Engineer: One arginine on this target is touched by both chains of the starting antibody Fv. The target is a bacterial HTH cro/C1-type domain-containing protein.

Target sequence: MKKVKQKMIPNSLRKCRRARGLTQKEVAHILGLNTTGLISRWENGVCFPNPLTIIKLAILYRTMADGLFIDLRRSLKDEIHKAEKKLLRKKANYQND

Starting design: VH: EVQLVESGGGLVQPGGSLRLSCAASGFTISDYVMHWVRQAPGKGLEWVGLILVARDYIIYDPKFQDRATISADNSKNTAYLQMNSLRAEDTAVYYCARQYYDYLDYWGQGTLVTVSS VL: DIQMTQSPSSLSASVGDRVTITCRASRDSLGNLNWYQQKPGKAPKVLIYYNIMLAEGVPSRFSGSGSGTDYTLTISSLQPEDFATYYCLQPGGKSNTFGQGTKVEIK

This is the structural model for those sequences.
């Protein structure tokens, strides 16, 4: 399999589900879904569960919500820290003036 | 400067087939999910399907499942929609769009397919 | 799969008016709702994603709200460039579903 950088939504949903020994059909049933298609799409990173659903999945999979999206968290960490540093420099320059 | 350019539209007889192309520039399609969306004249938007190009993972609206094929060619940086058994109701502008995270951030200008007897 | 009902299907408004457009889903998608703007002869462009987030370059007069099955797009003070057709989009079990659209016209 060729490894490429992707803009799909990075996630550990399939890994966490399998670690709990759950099928997609069982998860769909618990969430009140009639089909497994949406779970498959989440696991493949082609759409994002809403925040409430993310919390439900974290509970079901016995993990914290951002543990389901650890690679996404890592990719966003640098963005947020860069923006925070820029804000802090702006505040320091203003106070020195 | 992300661009998507659809082509391959035109006049087709009922029962015919055609293949639409979506040529991408400014990004590599194997990094993204690509969508096809159509719009009949004077009507709303209708989702056709998607491809996660890196994994050849494809989803179709059930309405098109048995007569549409979505594919991609990474060497040409191009996504495709093949439609068979065309009918008058397939007359529409066909758009391709790039998915970024959870939304379609860039769209092509569309290619018109006219199916008439 | 999920049916999306957008209201109203069309409306006439004046510059400066507050405009509210709703999308109602037949059931909770467990996903996120996005809003798209389309001007005549043009491709759609994203306006709001993840229910409430403004896309880059979208003016703050646009806002999104709602959850579950009921979602709202609000334009706080309509401008001449806002006369367009607006669509919501939401995932379903087997497909992605657009609302039928709301055309906003000059009164």
């Amino acid at each position: 399999m060729k490894k490429v950088k992707q803009k799909m939504i990075p996630n550990s949903l399939r890994k966490c589900r399998r670690a709990r020994g759950l099928t997609q059909k069982e998860v769909a049933h618990i969430l009140g879904l009639n089909t497994t298609g949406l779970i498959s799409r989440w696991e493949n990173g082609v759409c994002f569960p809403n925040p409430l659903t993310i919390i439900k999945l974290a509970i079901l999979y016995r993990t914290m919500a951002d543990g389901l999206f650890i690679d996404l968290r890592r990719s966003l960490k640098d963005e947020i820290h860069k923006a925070e540093k820029k804000l802090l420099r702006k505040k320091a320059n203003y106070q020195n003036d | 400067e992300v661009q998507l350019v659809e082509s391959g539209g035109g006049l087709v007889q009922p029962g015919g087939s055609l293949r639409l192309s979506c040529a991408a520039s400014g990004f590599t399609i194997s990094d993204y999910v690509m969508h096809w969306v159509r719009q009949a004249p004077g009507k709303g938007l209708e989702w056709v399907g998607l491809i996660l190009v890196a994994r050849d993972y494809i989803i179709y609206d059930p309405k098109f499942q048995d007569r549409a094929t979505i594919s991609a060619d990474n060497s040409k940086n191009t996504a495709y929609l093949q439609m068979n058994s065309l009918r008058a109701e397939d007359t529409a502008v066909y758009y391709c769009a790039r998915q970024y995270y959870d939304y379609l951030d860039y769209w092509g200008q569309g290619t018109l397919v006219t199916v008439s007897s | 799969d999920i049916q999306m009902t957008q209201s109203p299907s069309s409306l006439s408004a004046s510059v400066g008016d507050r405009v509210t457009i709703t999308c109602r889903a037949s059931r909770d998608s467990l996903g996120n709702l996005n809003w798209y703007q389309q001007k005549p002869g043009k491709a759609p462009k994203v306006l709001i994603y993840y229910n409430i987030m403004l896309a880059e370059g979208v003016p703050s007069r646009f806002s999104g709200s709602g959850s579950g099955t009921d979602y709202t797009l609000t334009i706080s003070s309509l401008q001449p460039e806002d006369f367009a057709t607006y669509y919501c989009l939401q995932p379903g079990g087997k497909s992605n579903t657009f609302g039928q659209g709301t055309k906003v016209e000059i009164k």

Analyst: That arginine is R41, on a helix. Binder residues carry HC or LC, for heavy or light chain, and the rest are the target's; numbering is sequential along each chain. The structures are modeled rather than measured, so every binding effect is a prediction.

Engineer: HC Y32, in CDR-H1, rests against K7. Is the HC Y32Q variant better, worse, or the same as the starting design?

Analyst: Worse, by prediction. No reliable pose emerges, but the ring probably gives the lysine's hydrocarbon stem a surface that glutamine cannot match.

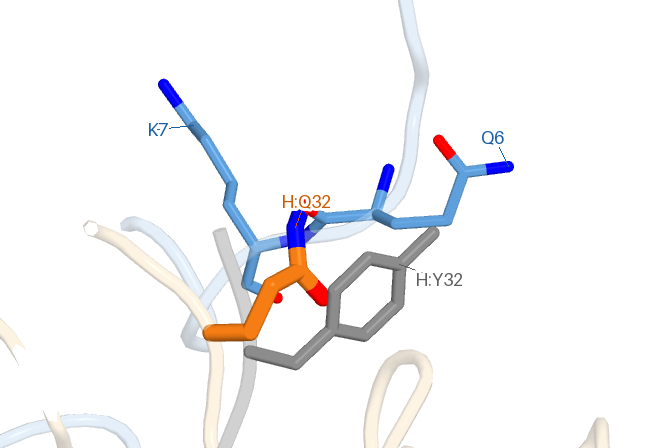
HC Y32Q near target Q6 and K7, with the old side chain gray, the new one orange and target residues blue. Dashes in these pictures mark polar contacts in a single prediction; only those that persist from model to model count as bonds in the text.

Engineer: HC V33 packs against V46, HC Y100 has no steady contact, and LC N32 touches N50 and hydrogen-bonds to the F48 backbone. Are HC V33T, HC Y100G and LC N32G together expected to increase affinity?

Analyst: No; a decrease is expected, and the placement is uncertain. The glycines may loosen their loops, but no substitution can be singled out.

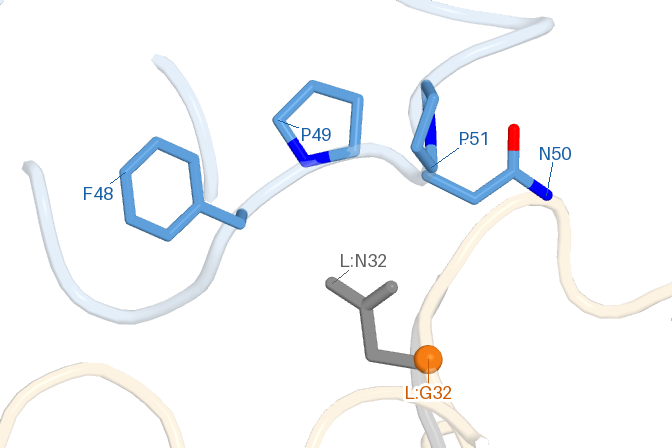
LC N32G with target F48, P49, N50 and P51.

Engineer: LC N96, in CDR-L3, hydrogen-bonds to R41. Say whether LC N96Q hurts or helps.

Analyst: It is predicted to hurt. Without a trustworthy pose, I can only suggest that the longer amide fits poorly beside the arginine.

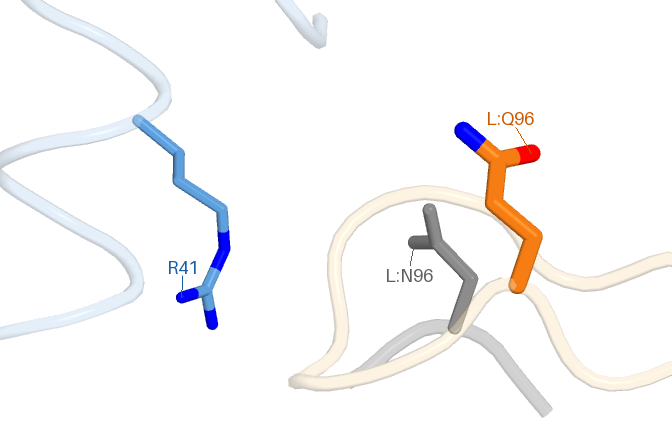
LC N96Q beside target R41.

Engineer: HC Q99, in CDR-H3, hydrogen-bonds to the V46 backbone. Would you expect HC Q99N to help engage the target?

Analyst: Yes, it should help, and it becomes the running best. Asparagine keeps that bond, HC Y101 gains packing against I9, and the LC G93 backbone bonds to R41, while LC N96 lets go of it. The shorter side chain may let the loops settle closer.

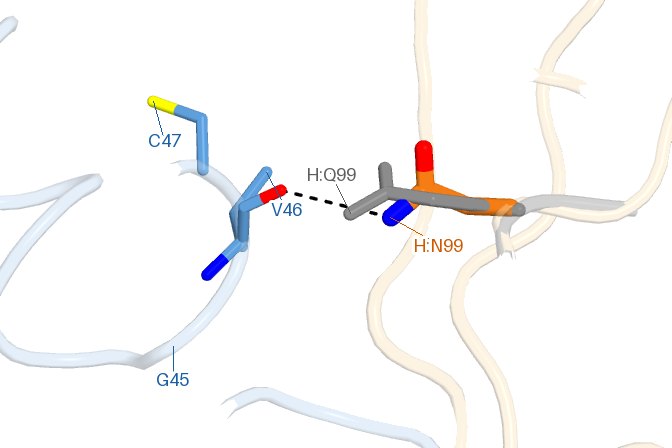
HC Q99N with target G45, V46 and C47.

Engineer: HC I59 leans on R41, and HC Y101 on I9, F48 and L72. LC L30 nestles among L31, L33, W42 and T53, with backbone bonds to N50 and T53. Do HC I59K, HC Y101N and LC L30I together reduce affinity?

Analyst: Yes, predicted affinity falls sharply, with no dependable pose. Lysine could repel R41, asparagine offers less packing surface, and isoleucine branches differently; any might be responsible.

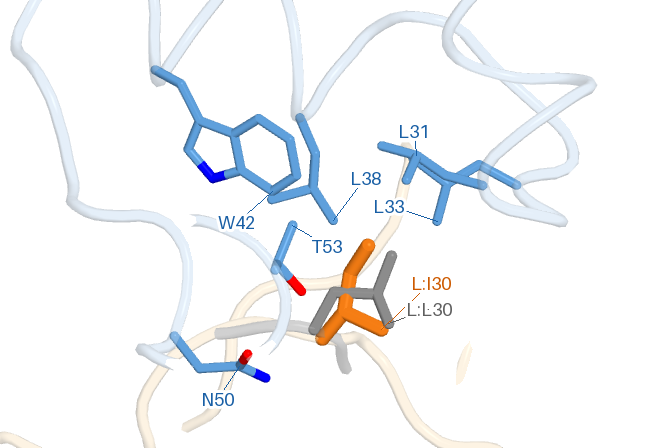
LC L30I among target L31, L33, L38, W42, N50 and T53.

Engineer: HC D102 touches C47 and F48 and bonds to the F48 backbone. LC D28 grazes N50, and the LC S95 backbone bonds to R41. Would HC D102Y with LC D28H and LC S95L be a gain or a loss?

Analyst: A large predicted loss, leaving the binding mode unresolved. Added bulk may crowd the interface, and removing acids may be costly against such a basic target.

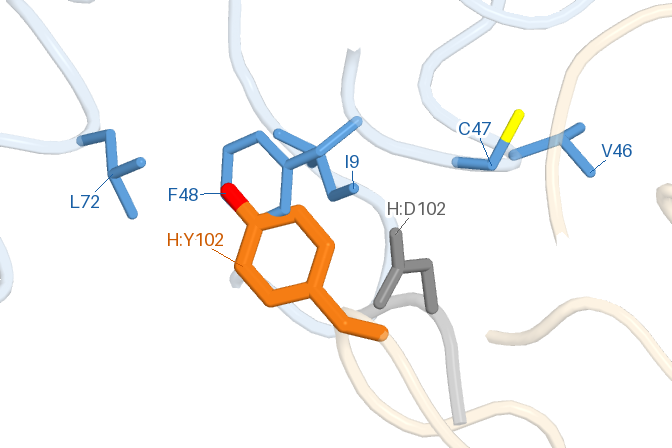
HC D102Y, laid onto the earlier design's pose, with target I9, V46, C47, F48 and L72.

Engineer: LC Y50, in CDR-L2, lies against F48. Is LC Y50Q better, worse, or the same as the running best?

Analyst: Better in the prediction, so it joins HC Q99N in the running best. Glutamine still packs against F48, so a ring seems unnecessary here. HC D102 loses its bond to the F48 backbone, and the contacts don't explain the improvement.

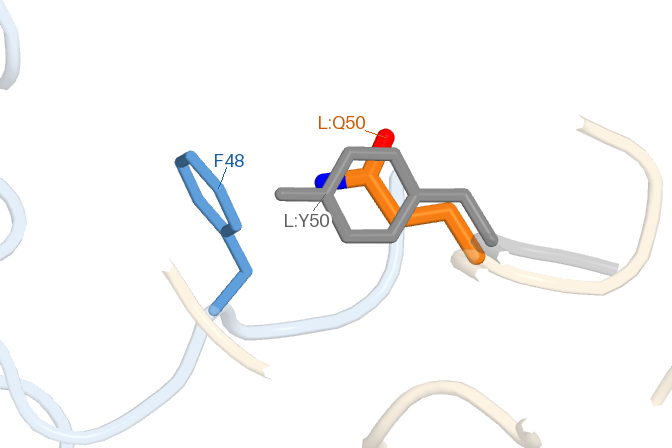
LC Y50Q beside target F48.

Engineer: HC V33 contacts V46, HC I59 contacts R41, and LC Q50 contacts F48. Are HC V33L, HC I59V and LC Q50I together expected to increase affinity?

Analyst: No; a large decrease is expected, and no convincing complex forms. All the new residues are hydrophobic, which suggests that greasiness cannot replace fit, though the culprit is unclear.

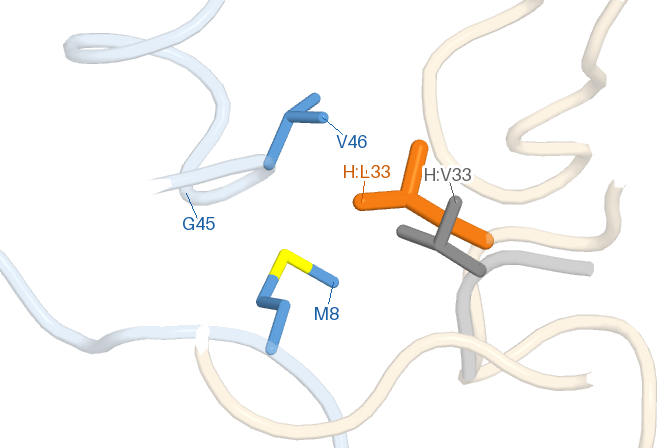
HC V33L with target M8, G45 and V46.

Engineer: LC P91, in CDR-L3, packs against L38. Does LC P91L hurt or help?

Analyst: It is predicted to hurt badly, with no credible pose. Proline's rigidity may shape the loop whose backbone holds R41, or leucine may simply be too large.

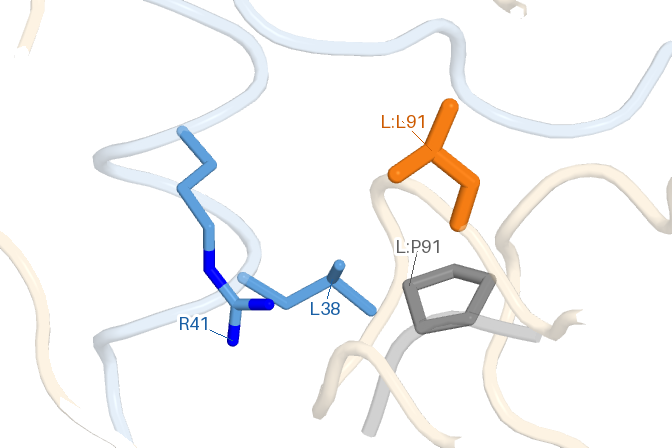
LC P91L, laid onto the earlier design's pose, near target L38 and R41.

Engineer: HC V33, in CDR-H1, sits against V46. Would you expect HC V33W alone to help engagement?

Analyst: No, it should hinder it greatly. The pose is unreliable, but tryptophan probably overfills a valine-sized space. The threonine and leucine variants also fare worse, although they carry other substitutions.

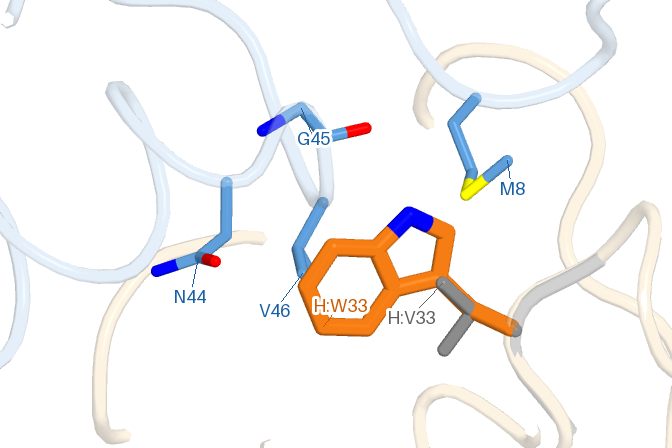
HC V33W, laid onto the earlier design's pose, with target M8, N44, G45 and V46.

Engineer: LC S29, in CDR-L1, only brushes L38. Does LC S29T reduce affinity?

Analyst: Yes, computed affinity drops steeply, and the placement becomes doubtful. So light a contact doesn't explain that; perhaps the added methyl disturbs the loop carrying LC L30.

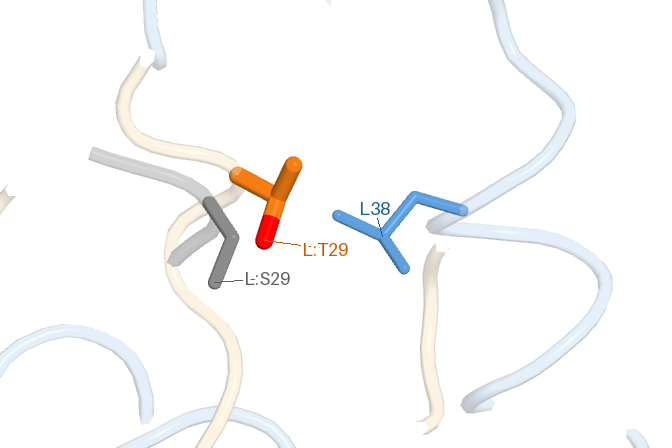
LC S29T near target L38.

Engineer: HC L52 packs against M8, and HC Y101 against I9, F48 and L72. The LC G93 backbone bonds to T35 and R41. Would HC L52A with HC Y101R and LC G93Y be a gain or a loss?

Analyst: A predicted gain, and all three enter the running best. HC R101 hydrogen-bonds to the backbone of Q6 and M8, pairs backbone to backbone with K7, and packs against I9. LC Y93 covers L33 and L38, keeping the R41 bond but not the T35 one. HC A52 hardly reaches M8, which HC V33 now contacts. Gripping the target's N-terminal stretch and covering its leucines may both contribute, but the credit cannot be divided.

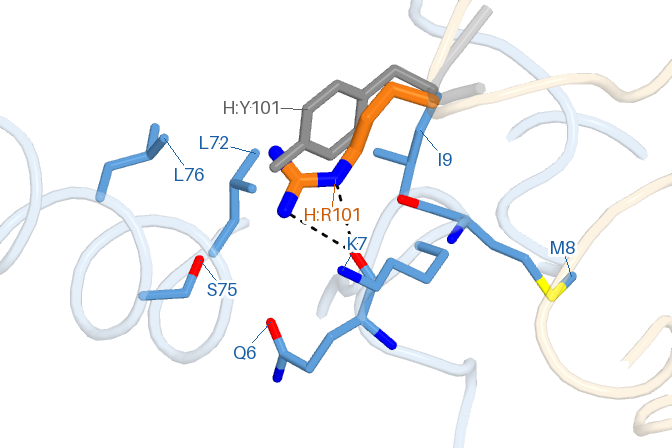
HC Y101R with target Q6, K7, M8, I9, L72, S75 and L76.

Engineer: In CDR-H2, HC R55 touches M1 and V4, bonds to N44 and the K2 backbone, and sits near the like-charged R14. HC Y57 bonds to S40 and packs against R41, N44 and V46. LC N32 touches N50. Is the variant with HC R55Q, HC Y57F and LC N32D better, worse, or the same?

Analyst: Much worse in the prediction, with no settled pose. Any relief of repulsion from R14 seems outweighed, perhaps by losing arginine's reach or the hydroxyl that bonds to S40, or by the new charge beside N50.

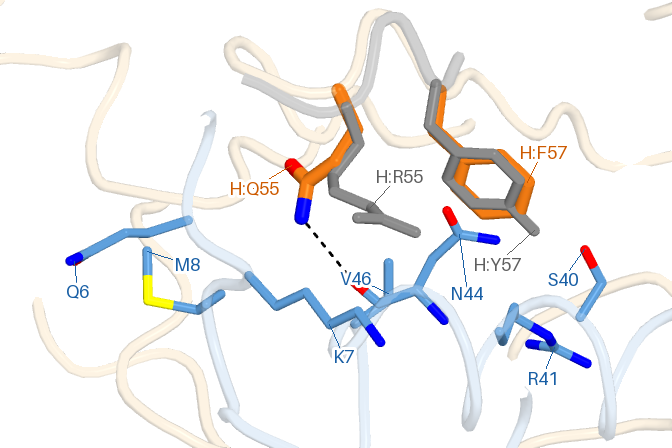
HC Y57F and HC R55Q with target Q6, K7, M8, S40, R41, N44 and V46.

Engineer: HC Y57 has those same contacts, LC L30 sits among L31, L33, W42 and T53, and LC G31 skims F48, P49 and N50. Are HC Y57M, LC L30Y and LC G31S together expected to increase affinity?

Analyst: No; a decrease is expected. HC M57 retains only N44. LC Y30 keeps most of the leucine's contacts and bonds to the L31 backbone, LC S31 makes only glancing contacts, and LC P91 picks up C47. Losing the tyrosine at HC 57 is a plausible cause, though it isn't isolated.

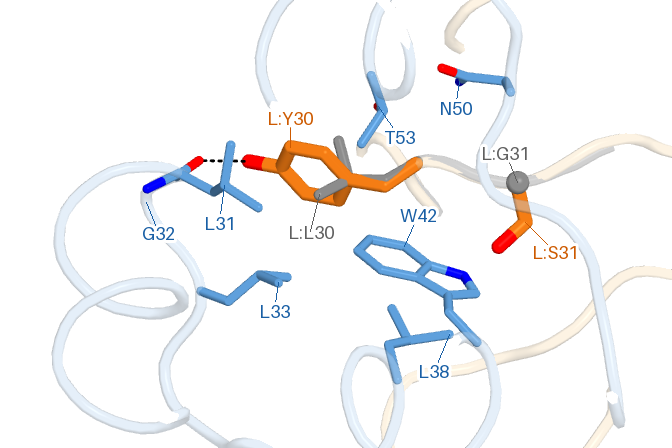
LC L30Y and LC G31S with target L31, G32, L33, L38, W42, N50 and T53.

Engineer: HC D31 forms a salt bridge with K5, HC A52 grazes M8, and the LC G92 backbone bonds to R41. Say whether HC D31S with HC A52T and LC G92H hurts or helps.

Analyst: The combination is predicted to hurt severely. HC T52 packs against M8, LC H92 keeps the R41 bond, and LC Q50 and LC P91 gain contact with F48 and C47, respectively. But the salt bridge disappears, HC V33 leaves V46, and HC R101 loses its bonds to Q6 and M8. A weaker hold on the N-terminal stretch may explain the result.

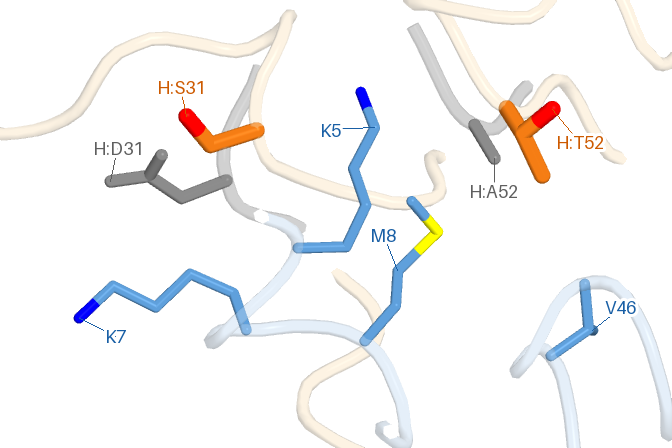
HC D31S and HC A52T with target K5, K7, M8 and V46.

Engineer: Which design is best overall?

Analyst: The one carrying HC L52A, HC Q99N, HC Y101R, LC Y50Q and LC G93Y. It is predicted to bind far better than the start, with a confidently modeled interface.

Final design: VH: EVQLVESGGGLVQPGGSLRLSCAASGFTISDYVMHWVRQAPGKGLEWVGLIAVARDYIIYDPKFQDRATISADNSKNTAYLQMNSLRAEDTAVYYCARNYRDYLDYWGQGTLVTVSS VL: DIQMTQSPSSLSASVGDRVTITCRASRDSLGNLNWYQQKPGKAPKVLIYQNIMLAEGVPSRFSGSGSGTDYTLTISSLQPEDFATYYCLQPGYKSNTFGQGTKVEIK

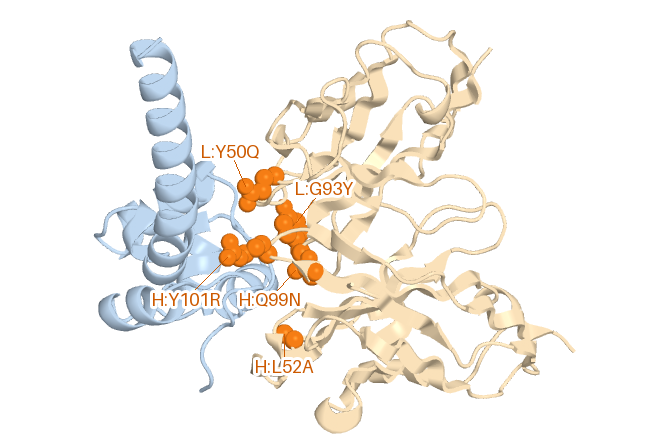
The whole final complex, target pale blue and binder pale orange, with side chains that differ from the start as orange spheres.

Engineer: So what does this target want from a binder?

Analyst: The predictions favor hydrogen bonds to its exposed backbone, supported by well-fitted packing. Single substitutions support asparagine at HC 99 for the V46 backbone, tyrosine at HC 32 against K7, valine over tryptophan at HC 33 against V46, and glutamine over tyrosine at LC 50.

With less direct evidence, they favor an acid at HC 31 for K5, arginine at HC 55 and HC 101 along the N-terminal stretch, tyrosine at HC 57 for S40, and aspartate at HC 102 for the F48 backbone. LC L30 and LC Y93 cover the hydrophobic patch around L33, while the CDR-L3 backbone holds R41.

They disfavor enlarging HC V33, LC S29, LC P91 or LC N96, even where the change looks conservative or the contact slight.